Client: Which surface of the target does this binder cover? The target is a BolA-like protein from bacteria, and the binder is an 88-residue minibinder.
Target sequence: MSAEAIAKQIHDSVLDKIPDAKVEVEIGSPGHYSIAVTSTVFEGKSLVAKQRLVYSAISHLMGGDDAPLHAVDRLLTNVPE
Starting binder sequence: MKRRLTADEVNELLQVLDIIRSIQADEAEGNRDDAEAKEQFVSVGKRYKGRIEEILPRLDEEDLDEDTRELVREVRRFLERAERYERD

Folding the sequences together gives this model.
Amino acid sequence: MSAEAIAKQIHDSVLDKIPDAKVEVEIGSPGHYSIAVTSTVFEGKSLVAKQRLVYSAISHLMGGDDAPLHAVDRLLTNVPE
Amino acid sequence: MKRRLTADEVNELLQVLDIIRSIQADEAEGNRDDAEAKEQFVSVGKRYKGRIEEILPRLDEEDLDEDTRELVREVRRFLERAERYERD
Repeated sequence: MSAEAIAKQIHDSVLDKIPDAKVEVEIGSPGHYSIAVTSTVFEGKSLVAKQRLVYSAISHLMGGDDAPLHAVDRLLTNVPE
Repeated sequence: MKRRLTADEVNELLQVLDIIRSIQADEAEGNRDDAEAKEQFVSVGKRYKGRIEEILPRLDEEDLDEDTRELVREVRRFLERAERYERD
């Protein structure tokens, strides 16, 4: 599976969990991605709670030796303007 | 120098826990036997122990919110289990 296909899976997985999100996925080194998610869902949540929510959306892509999402180099969880 | 977790540090800790959860799920589904799961658990522990030990002692535990306290507790439990497996 190509890095672009994996980035699309990440993007789609986050949108599936957080339908109003604006999602940006940056491809890094092989298996490494950076993710920025903007959504009103983050309003009033702690830093940990915001990031747990995103991880809940993508955890099926992570873990194991064969996982397409090997590492999240940076995770940003923004509230819209 | 006691402080709160940064966003990068939270990401690093959650990533470790997500990897662990995947190992456990594969084992429960029969896709990984007990010996393999134990070896992977130890490997993750060796890979991340140094970084976790840099992050956790710097935290002001009286200033942590409940979500952060739970995260720290989960990571400590992981390290304790990984060390036990390594000794065996």

Consultant: It covers a helix and the loops and strand edge beside it. The target's helix offers L47, V48, Q51, R52, Y55 and S59; around it lie S46, M62, the G63-G64-D65 loop, H70 to D73, R74 and L75. The binder's helix 1 does most of the work. A7 and V10 pack on L47, D8 forms a salt bridge with R74, N11 and Q15 hydrogen-bond to the backbone of V72, L14 lies on Q51, R52 and Y55, and D18 rests on Y55 and S59. Helix 3 adds D67, hydrogen-bonded to S46, L71 against V48, and E74 in a salt bridge with R52. All of this, structures and binding outcomes alike, is calculated; none has been measured.

Client: Take that design as the template. Tighter or looser binding after D8S + N11Q + R32P + E70D?

Consultant: Much looser, by prediction, so the template stays. S8 loses the salt bridge with the target's R74. Q11 still reaches the V72 backbone but gives up its side-chain hydrogen bond to Y55. P32 loses a marginal touch on G64, and D70 sits much as E70 did. The missing charge pair at position 8 is a likely contributor, though the four substitutions can't be separated.

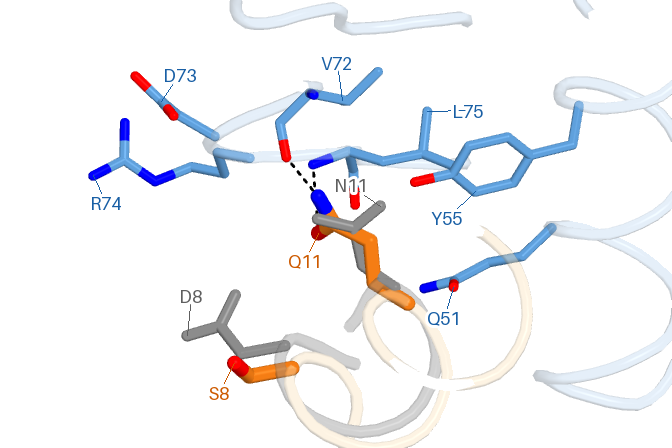
Close-up of N11Q and D8S beside target residues Q51, Y55, V72, D73, R74 and L75, with the old side chains gray, the new ones orange and the target blue. Dashes in these pictures mark polar contacts in a single prediction; the text follows the consensus of the predictions, so the two can differ.

Client: What's the verdict on V10Y + Q40D + D67Y?

Consultant: Unfavourable, with far weaker binding predicted; the template is kept. The model can't place this mutant reliably, so only the old contacts are informative. V10 packs on the target's L47, V48 and Q51, D67 hydrogen-bonds to S46 and packs on V48, and Q40 only grazes D65. Tyrosine is much larger than either valine or aspartate, so crowding at positions 10 and 67 is a plausible cause.

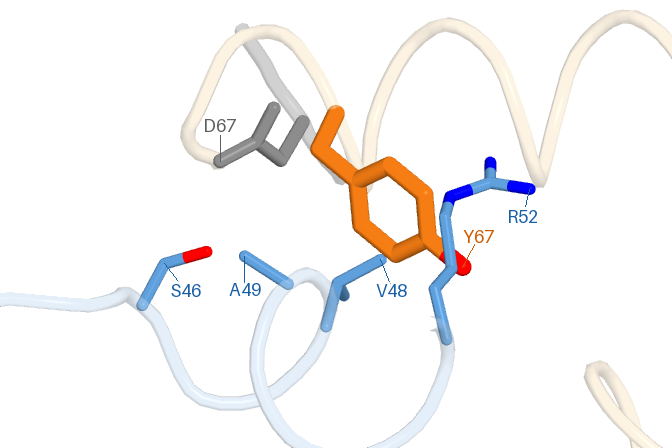
Close-up of D67Y laid onto the earlier design's pose, near target residues S46, V48, A49 and R52.

Client: Hypothetically, would D8S + L14K + D65N + D67N make this binder worse at binding the target or better?

Consultant: Much worse, according to the model, and the template stands. No dependable pose comes with it. At stake are D8's salt bridge with R74, L14's packing on Q51, R52 and Y55, D67's hydrogen bond to S46, and a light touch on S46 from D65 in the loop before helix 3. Lysine probably suits position 14 poorly, since it puts a charge where a nonpolar side chain was packed.

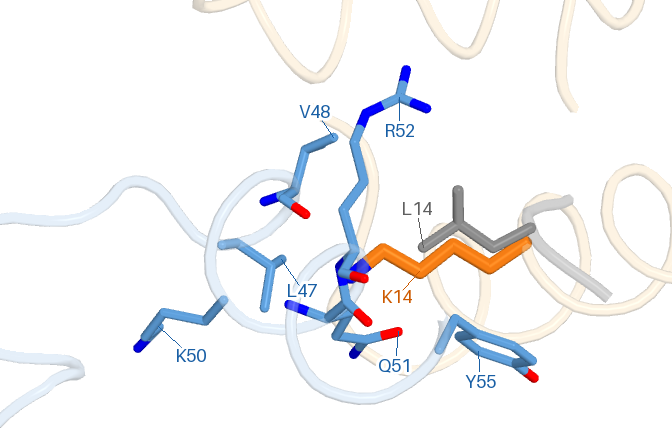
Close-up of L14K laid onto the earlier design's pose, near target residues L47, V48, K50, Q51, R52 and Y55.

Client: What does Q15T + D18L + R32S do to the strength of the complex?

Consultant: It weakens it greatly, in the prediction, and the mutant is dropped. Q15 packs on the target's Y55, M62, A71 and V72 and hydrogen-bonds to the V72 backbone; T15 keeps only a hydrogen bond to Y55. L18 trades S59 for M62, while S32 loses a faint contact with G64. Threonine is probably too short to replace what glutamine does at position 15.

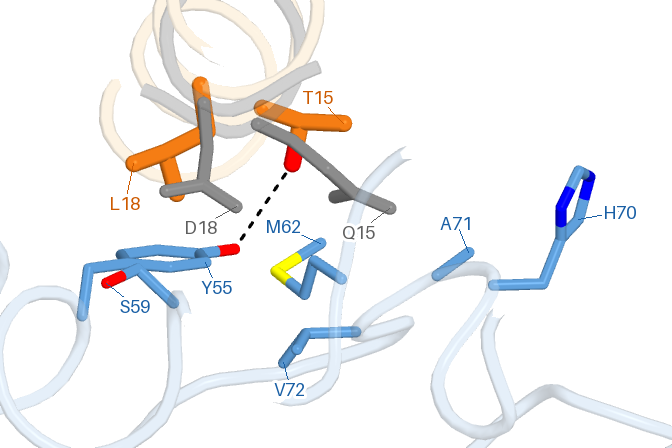
Close-up of Q15T and D18L beside target residues Y55, S59, M62, H70, A71 and V72.

Client: Tighter or looser binding after A7H + L14Y + Q15L + R32K?

Consultant: Much looser, as modelled; the template remains. The mutant's interface can't be resolved with confidence. In the template, A7 packs on L47 and its backbone hydrogen-bonds to Q51, L14 covers Q51, R52 and Y55, and Q15 holds the V72 backbone. Leucine is about as long as glutamine but can't hydrogen-bond through its side chain, which may be part of the loss. H7 and Y14 are bulkier than what they replace, and K32 sits at the edge.

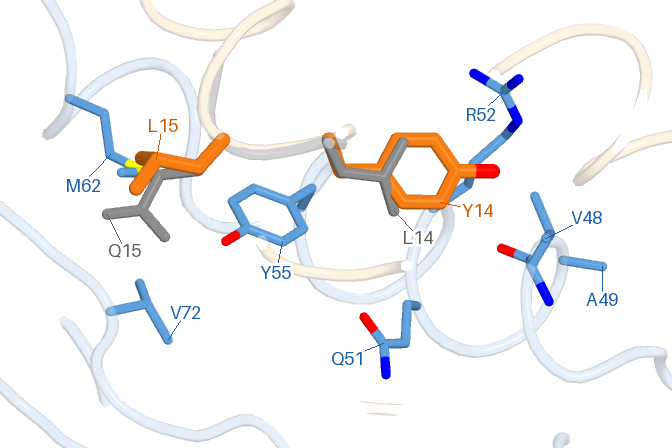
Close-up of Q15L and L14Y laid onto the earlier design's pose, near target residues V48, A49, Q51, R52, Y55, M62 and V72.

Client: What's the verdict on N11F + S22Q + E70T?

Consultant: Unfavourable, with binding predicted to be far weaker, so nothing is carried forward. Again the new contacts are uncertain. N11's side chain hydrogen-bonds to Y55 and to the V72 backbone, and phenylalanine can do neither, a likely handicap. S22, near M62 and G63, and E70, near R52, make only slight contact in the template.

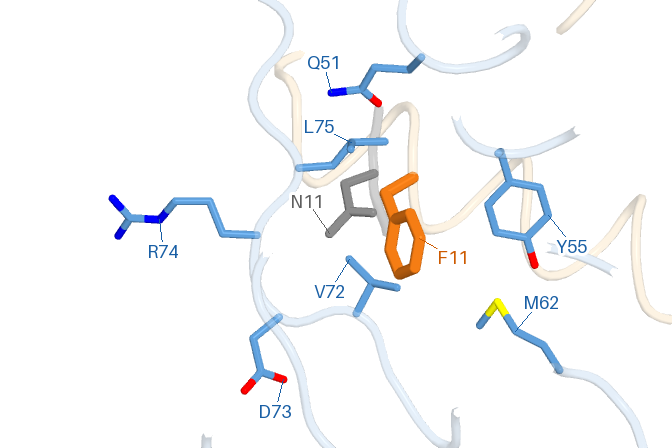
Close-up of N11F near target residues Q51, Y55, M62, V72, D73, R74 and L75.

Client: Hypothetically, would D18T + I19L + D34E make this binder worse at binding the target or better?

Consultant: Better, the model predicts, and all three substitutions enter the template. T18 keeps D18's packing on Y55 and S59 and adds M62. L19 now packs on M62, where I19 merely brushed G63. S22, unchanged, gains a hydrogen bond to the S59 backbone. Position 34, in helix 2, touches nothing either way. Swapping a charge for a small, uncharged side chain beside Y55 and M62 may help, but L19 could matter as much.

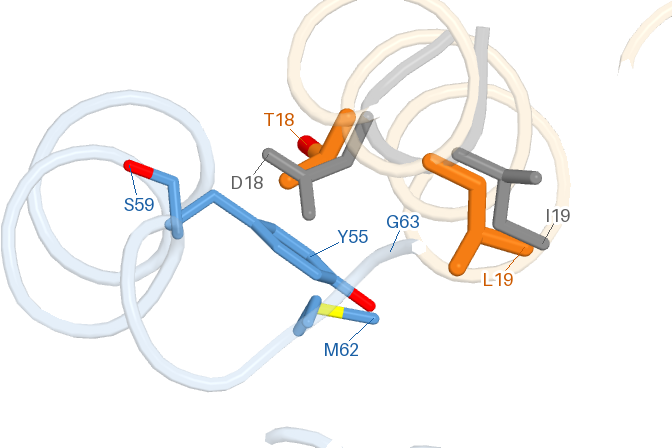
Close-up of D18T and I19L beside target residues Y55, S59, M62 and G63.

Client: With T18, L19 and E34 in the template, what does D8Y + L14E + R32S + D67V do to the strength of the complex?

Consultant: It weakens it severely, by computation; the template holds. The mutant has no trustworthy pose. Y8 can't replace D8's salt bridge with R74, and V67 can't replace D67's side-chain hydrogen bond to S46. E14 puts a charge in L14's packing position, and S32 alters a peripheral spot. Loss of polar partners at 8 and 67 is a reasonable suspicion, not an isolated cause.

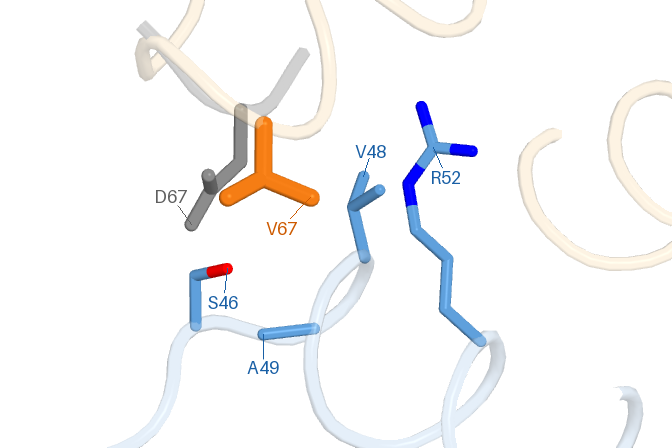
Close-up of D67V laid onto the earlier design's pose, near target residues S46, V48, A49 and R52.

Client: Tighter or looser binding after T6I + D8K + R32H + E74W?

Consultant: Looser, by prediction, and the template is unchanged. I6, just ahead of helix 1, gains packing on L47. But K8 gives up the salt bridge with R74 for a faint touch on D73, W74 loses the one with R52, and H32 no longer reaches G64. R47 picks up a hydrogen bond to the H70 backbone. Placing a positive charge at 8, near the positive R74, probably hurts.

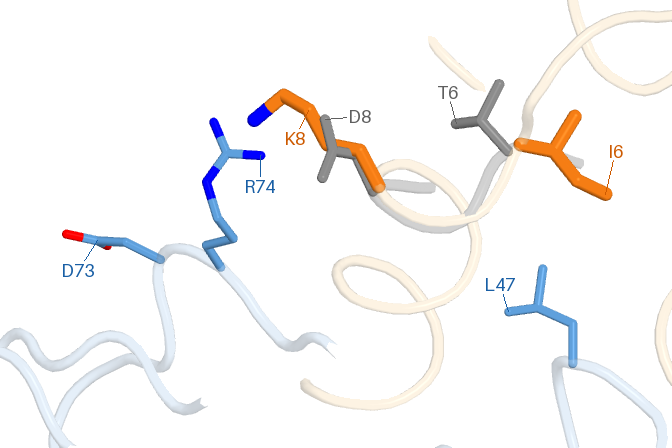
Close-up of T6I and D8K beside target residues L47, D73 and R74.

Client: What's the verdict on T18F + Q40N + E70D?

Consultant: Unfavourable, with weaker binding expected; T18 stays in the template. F18 keeps the packing on Y55, S59 and M62 and even adds S56. N40 loses slight contacts with G64 and D65, and D70 is still only near R52. The contact list doesn't account for the loss.

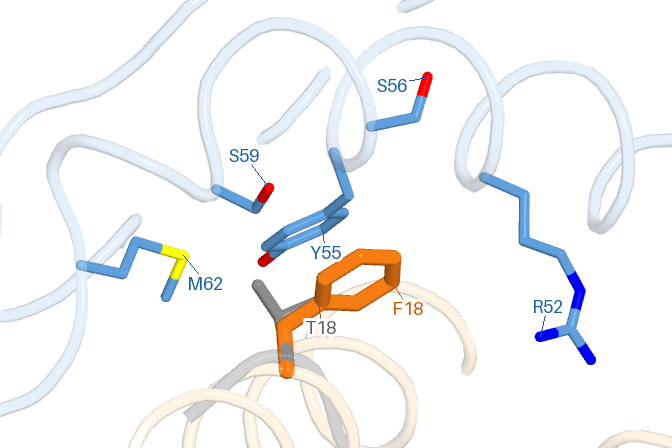
Close-up of T18F beside target residues R52, Y55, S56, S59 and M62.

Client: Hypothetically, would L5M + L14Y + Q40F + D67K make this binder worse at binding the target or better?

Consultant: Much worse, in the model's estimate, so the template carries on. Y14 packs on V48, R52 and Y55 but leaves Q51. K67 loses the hydrogen bond to S46 and sits close to R52, and E74's salt bridge with R52 disappears. M5 and F40 make only light contact. Two positive charges close together at K67 and R52 are a probable penalty.

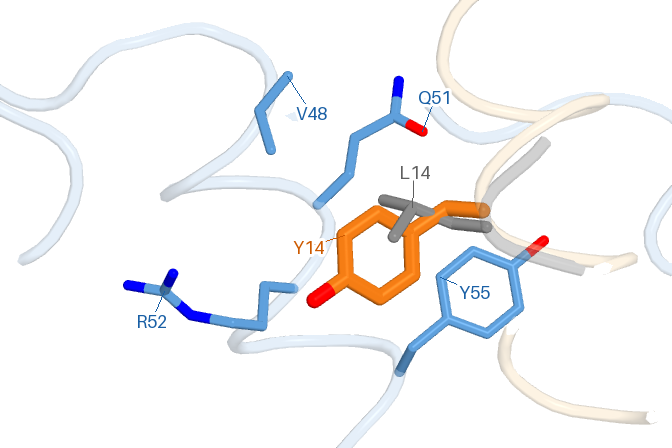
Close-up of L14Y beside target residues V48, Q51, R52 and Y55.

Client: What does S22L + E62A + E74L do to the strength of the complex?

Consultant: Nothing notable, as predicted; the template is left as it is. L22 packs on M62 in place of S22's hydrogen bond to the S59 backbone. L74 gives up the salt bridge with R52, and position 62, in a loop, has no contact before or after. A nonpolar gain at 22 may be offsetting the lost charge pair at 74, but the mutant can't show that.

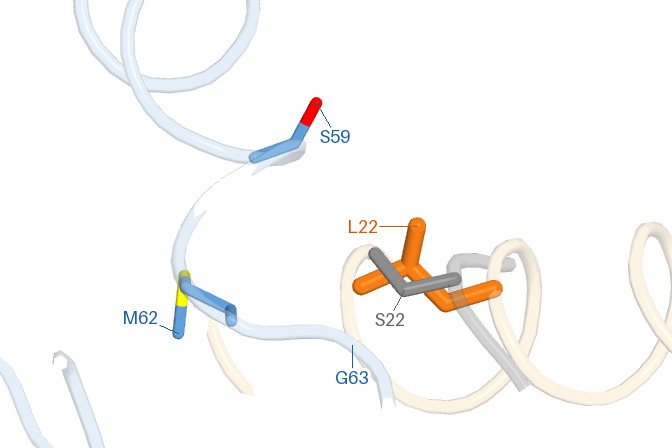
Close-up of S22L beside target residues S59, M62 and G63.

Client: Tighter or looser binding after I23V + D67N + L71I + E74P?

Consultant: Looser, the prediction says, and none of it is adopted. N67 swaps the hydrogen bond to S46 for one to R52, I71 moves its packing from V48 to R52, and P74 loses its salt bridge, though E70 forms one with R52 instead. V23 loses a faint touch on G64. Proline fits poorly within a helix, so P74 may be costly, but the others could share the blame.

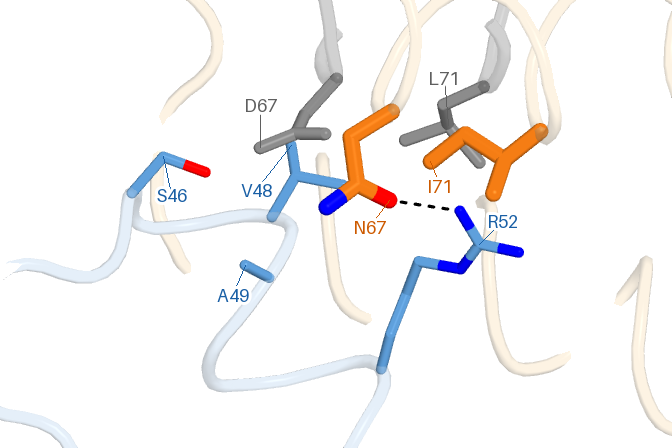
Close-up of D67N and L71I beside target residues S46, V48, A49 and R52.

Client: What's the verdict on D8Y + N11L + Q15G?

Consultant: Unfavourable, with much weaker binding predicted; the template survives. Y8 only skims D73 and loses R74. L11 packs widely, on Q51, Y55, V72, R74 and L75, yet its side chain no longer hydrogen-bonds to Y55 or the V72 backbone. G15, with no side chain to offer, barely meets Y55 and M62. The shared loss of polar contacts probably outweighs L11's extra packing.

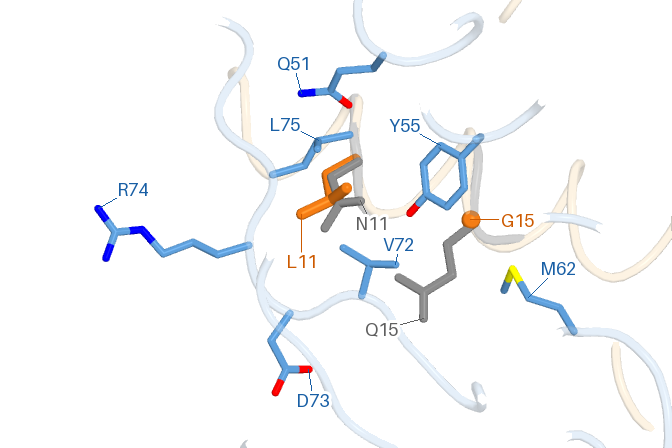
Close-up of N11L and Q15G beside target residues Q51, Y55, M62, V72, D73, R74 and L75.

Client: Hypothetically, would L14R + R32Q + Q40R make this binder worse at binding the target or better?

Consultant: Much worse, on the computed ranking, and the template persists. The pose is too uncertain to read new contacts. L14 packs on Q51, R52 and Y55, while R32 and Q40 are marginal near G64 and D65. A charged arginine is likely a poor replacement for leucine's nonpolar packing.

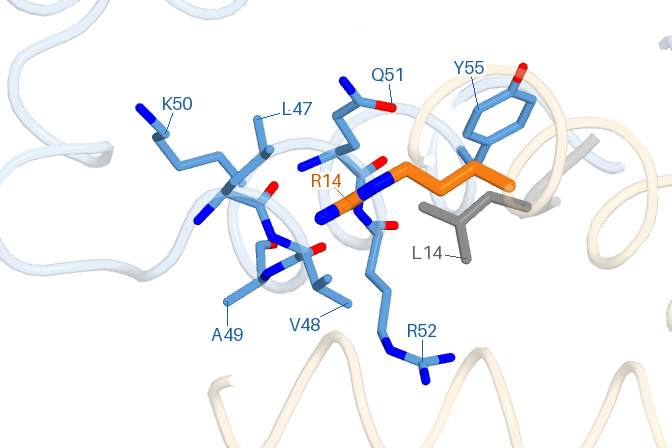
Close-up of L14R laid onto the earlier design's pose, near target residues L47, V48, A49, K50, Q51, R52 and Y55.

Client: What does S22L + S43K + E66D + D88Q do to the strength of the complex?

Consultant: It strengthens it, by prediction, and all four substitutions join the template. L22 packs on M62 and G63, replacing the hydrogen bond to the S59 backbone, while L19 loses its packing on M62. K43, in helix 2, comes near D65. Positions 66 and 88 touch nothing. A nonpolar side chain at 22 plausibly suits M62, but K43 may contribute too.

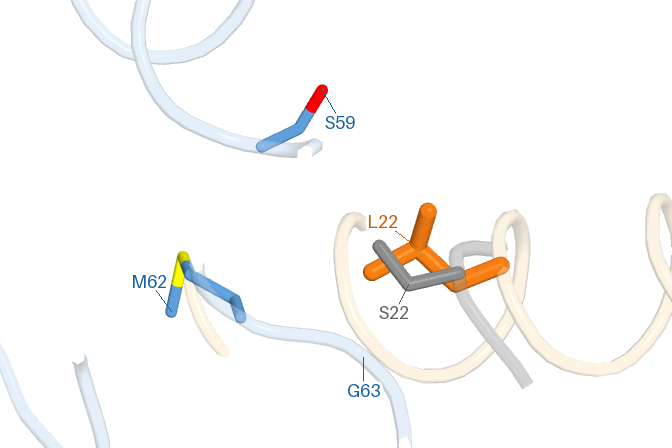
Close-up of S22L beside target residues S59, M62 and G63.

Client: Using that updated template, tighter or looser binding after L14G + R21Y + L22V?

Consultant: Looser, as computed, so the template is retained. G14 drops all of L14's packing. V22 packs on S59 instead of M62 and G63, and Y21 lightly touches R52. There are gains: L19 packs on M62 again, K43 pairs with D65, and R47 hydrogen-bonds to the H70 backbone. The empty space at 14 probably costs more than these return.

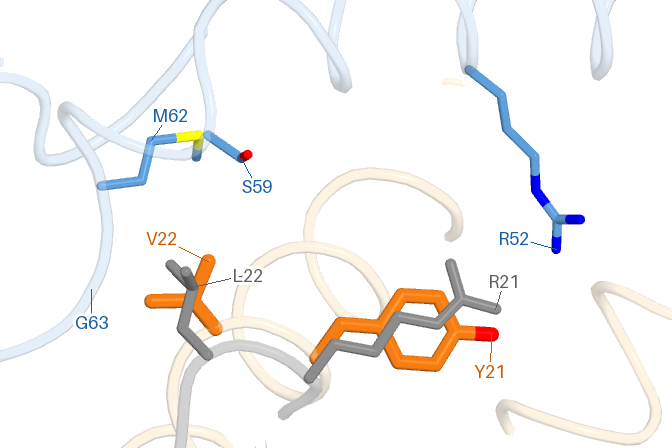
Close-up of L22V and R21Y beside target residues R52, S59, M62 and G63.

Client: What's the verdict on E12L + L14I + P57A?

Consultant: Favourable: binding is predicted to improve, and the three substitutions are carried forward. I14 keeps L14's packing on Q51, R52 and Y55 and adds V48, though N11 loses its backbone hydrogen bond to Y55. L12 and A57 make no target contact, as before. The extra nonpolar packing at 14 may explain the gain, without ruling out effects from the other two.

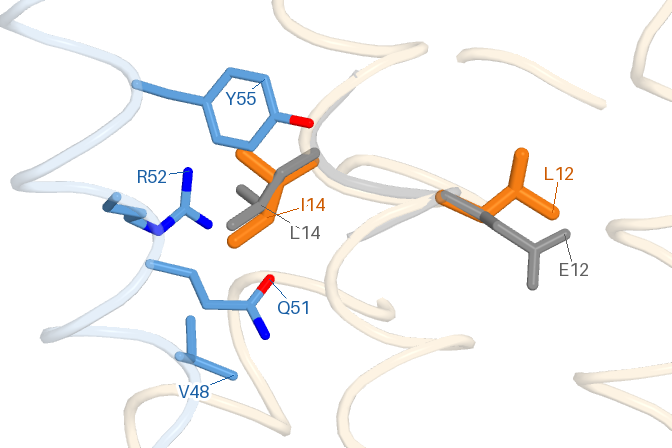
Close-up of L14I and E12L near target residues V48, Q51, R52 and Y55.

Client: With I14 in place, hypothetically, would A7D + V10N + L19S make this binder worse at binding the target or better?

Consultant: Worse, the model indicates, and the template stays put. D7 keeps its backbone hydrogen bond to Q51 but loses packing on L47. N10 retains V10's packing and adds a hydrogen bond to Q51. S19 loses contact with M62. The reduced nonpolar contact at 7 and 19 is a likely reason.

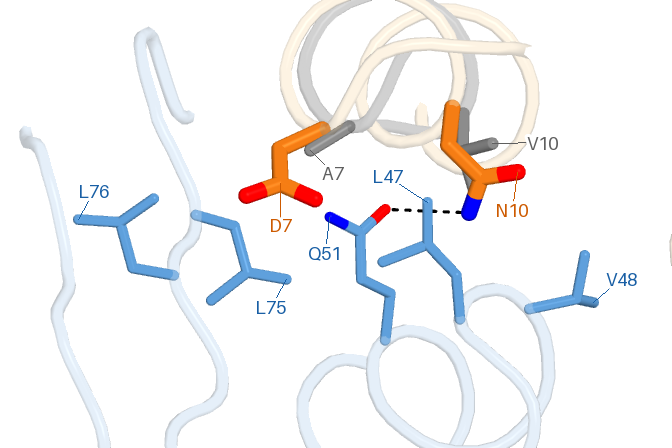
Close-up of V10N and A7D beside target residues L47, V48, Q51, L75 and L76.

Client: Which design is the overall best, then?

Consultant: The template that gained E12L + L14I + P57A, which also carries D18T, I19L, S22L, D34E, S43K, E66D and D88Q. It is predicted to bind far better than the starting design.
Final binder sequence: MKRRLTADEVNLLIQVLTLIRLIQADEAEGNRDEAEAKEQFVKVGKRYKGRIEEILARLDEEDLDDDTRELVREVRRFLERAERYERQ

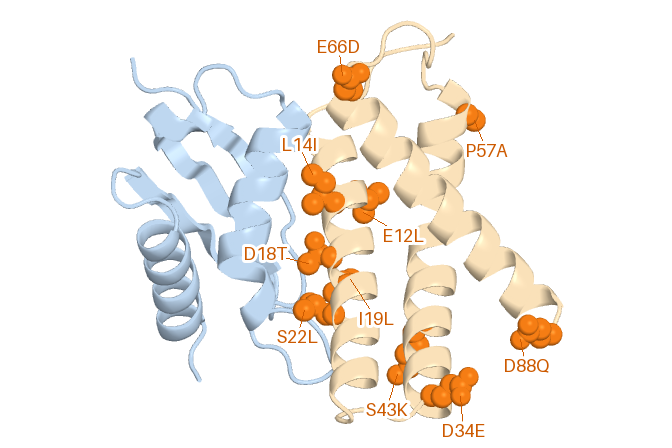
The whole final complex, with the target pale blue, the binder pale orange and the side chains that differ from the start shown as orange spheres.

Client: So what does this target want from a binder?

Consultant: The predictions favor a first helix with a nonpolar face and a few well-placed polar side chains. At 14, facing V48, Q51, R52 and Y55, they favor leucine or, better, isoleucine; every mutant with a charge, tyrosine or glycine there ranks lower. At 7 and 10, keep small, nonpolar alanine and valine against L47. At 19 and 22, leucine suits M62, although S22L appears in one neutral mutant as well as one favourable one. At 18, threonine beside Y55 is favored over the bulkier phenylalanine.

The polar positions need specific partners. Keep aspartate at 8 for R74, asparagine at 11 for Y55 and the V72 backbone, glutamine at 15 for that same backbone, and aspartate at 67 for S46. Every mutant that changes one of these is predicted to bind less well, always alongside other substitutions. E74's salt bridge with R52 looks less critical, since a mutant with E74L holds level. K43 near D65 is promising but unisolated.

Avoid burying charge at 14, placing positive charge near R74 or R52, and trading the hydrogen bonds at 11 and 15 for greasy packing. Little can be concluded about edge positions such as 32, 40 and 70, which change only in company.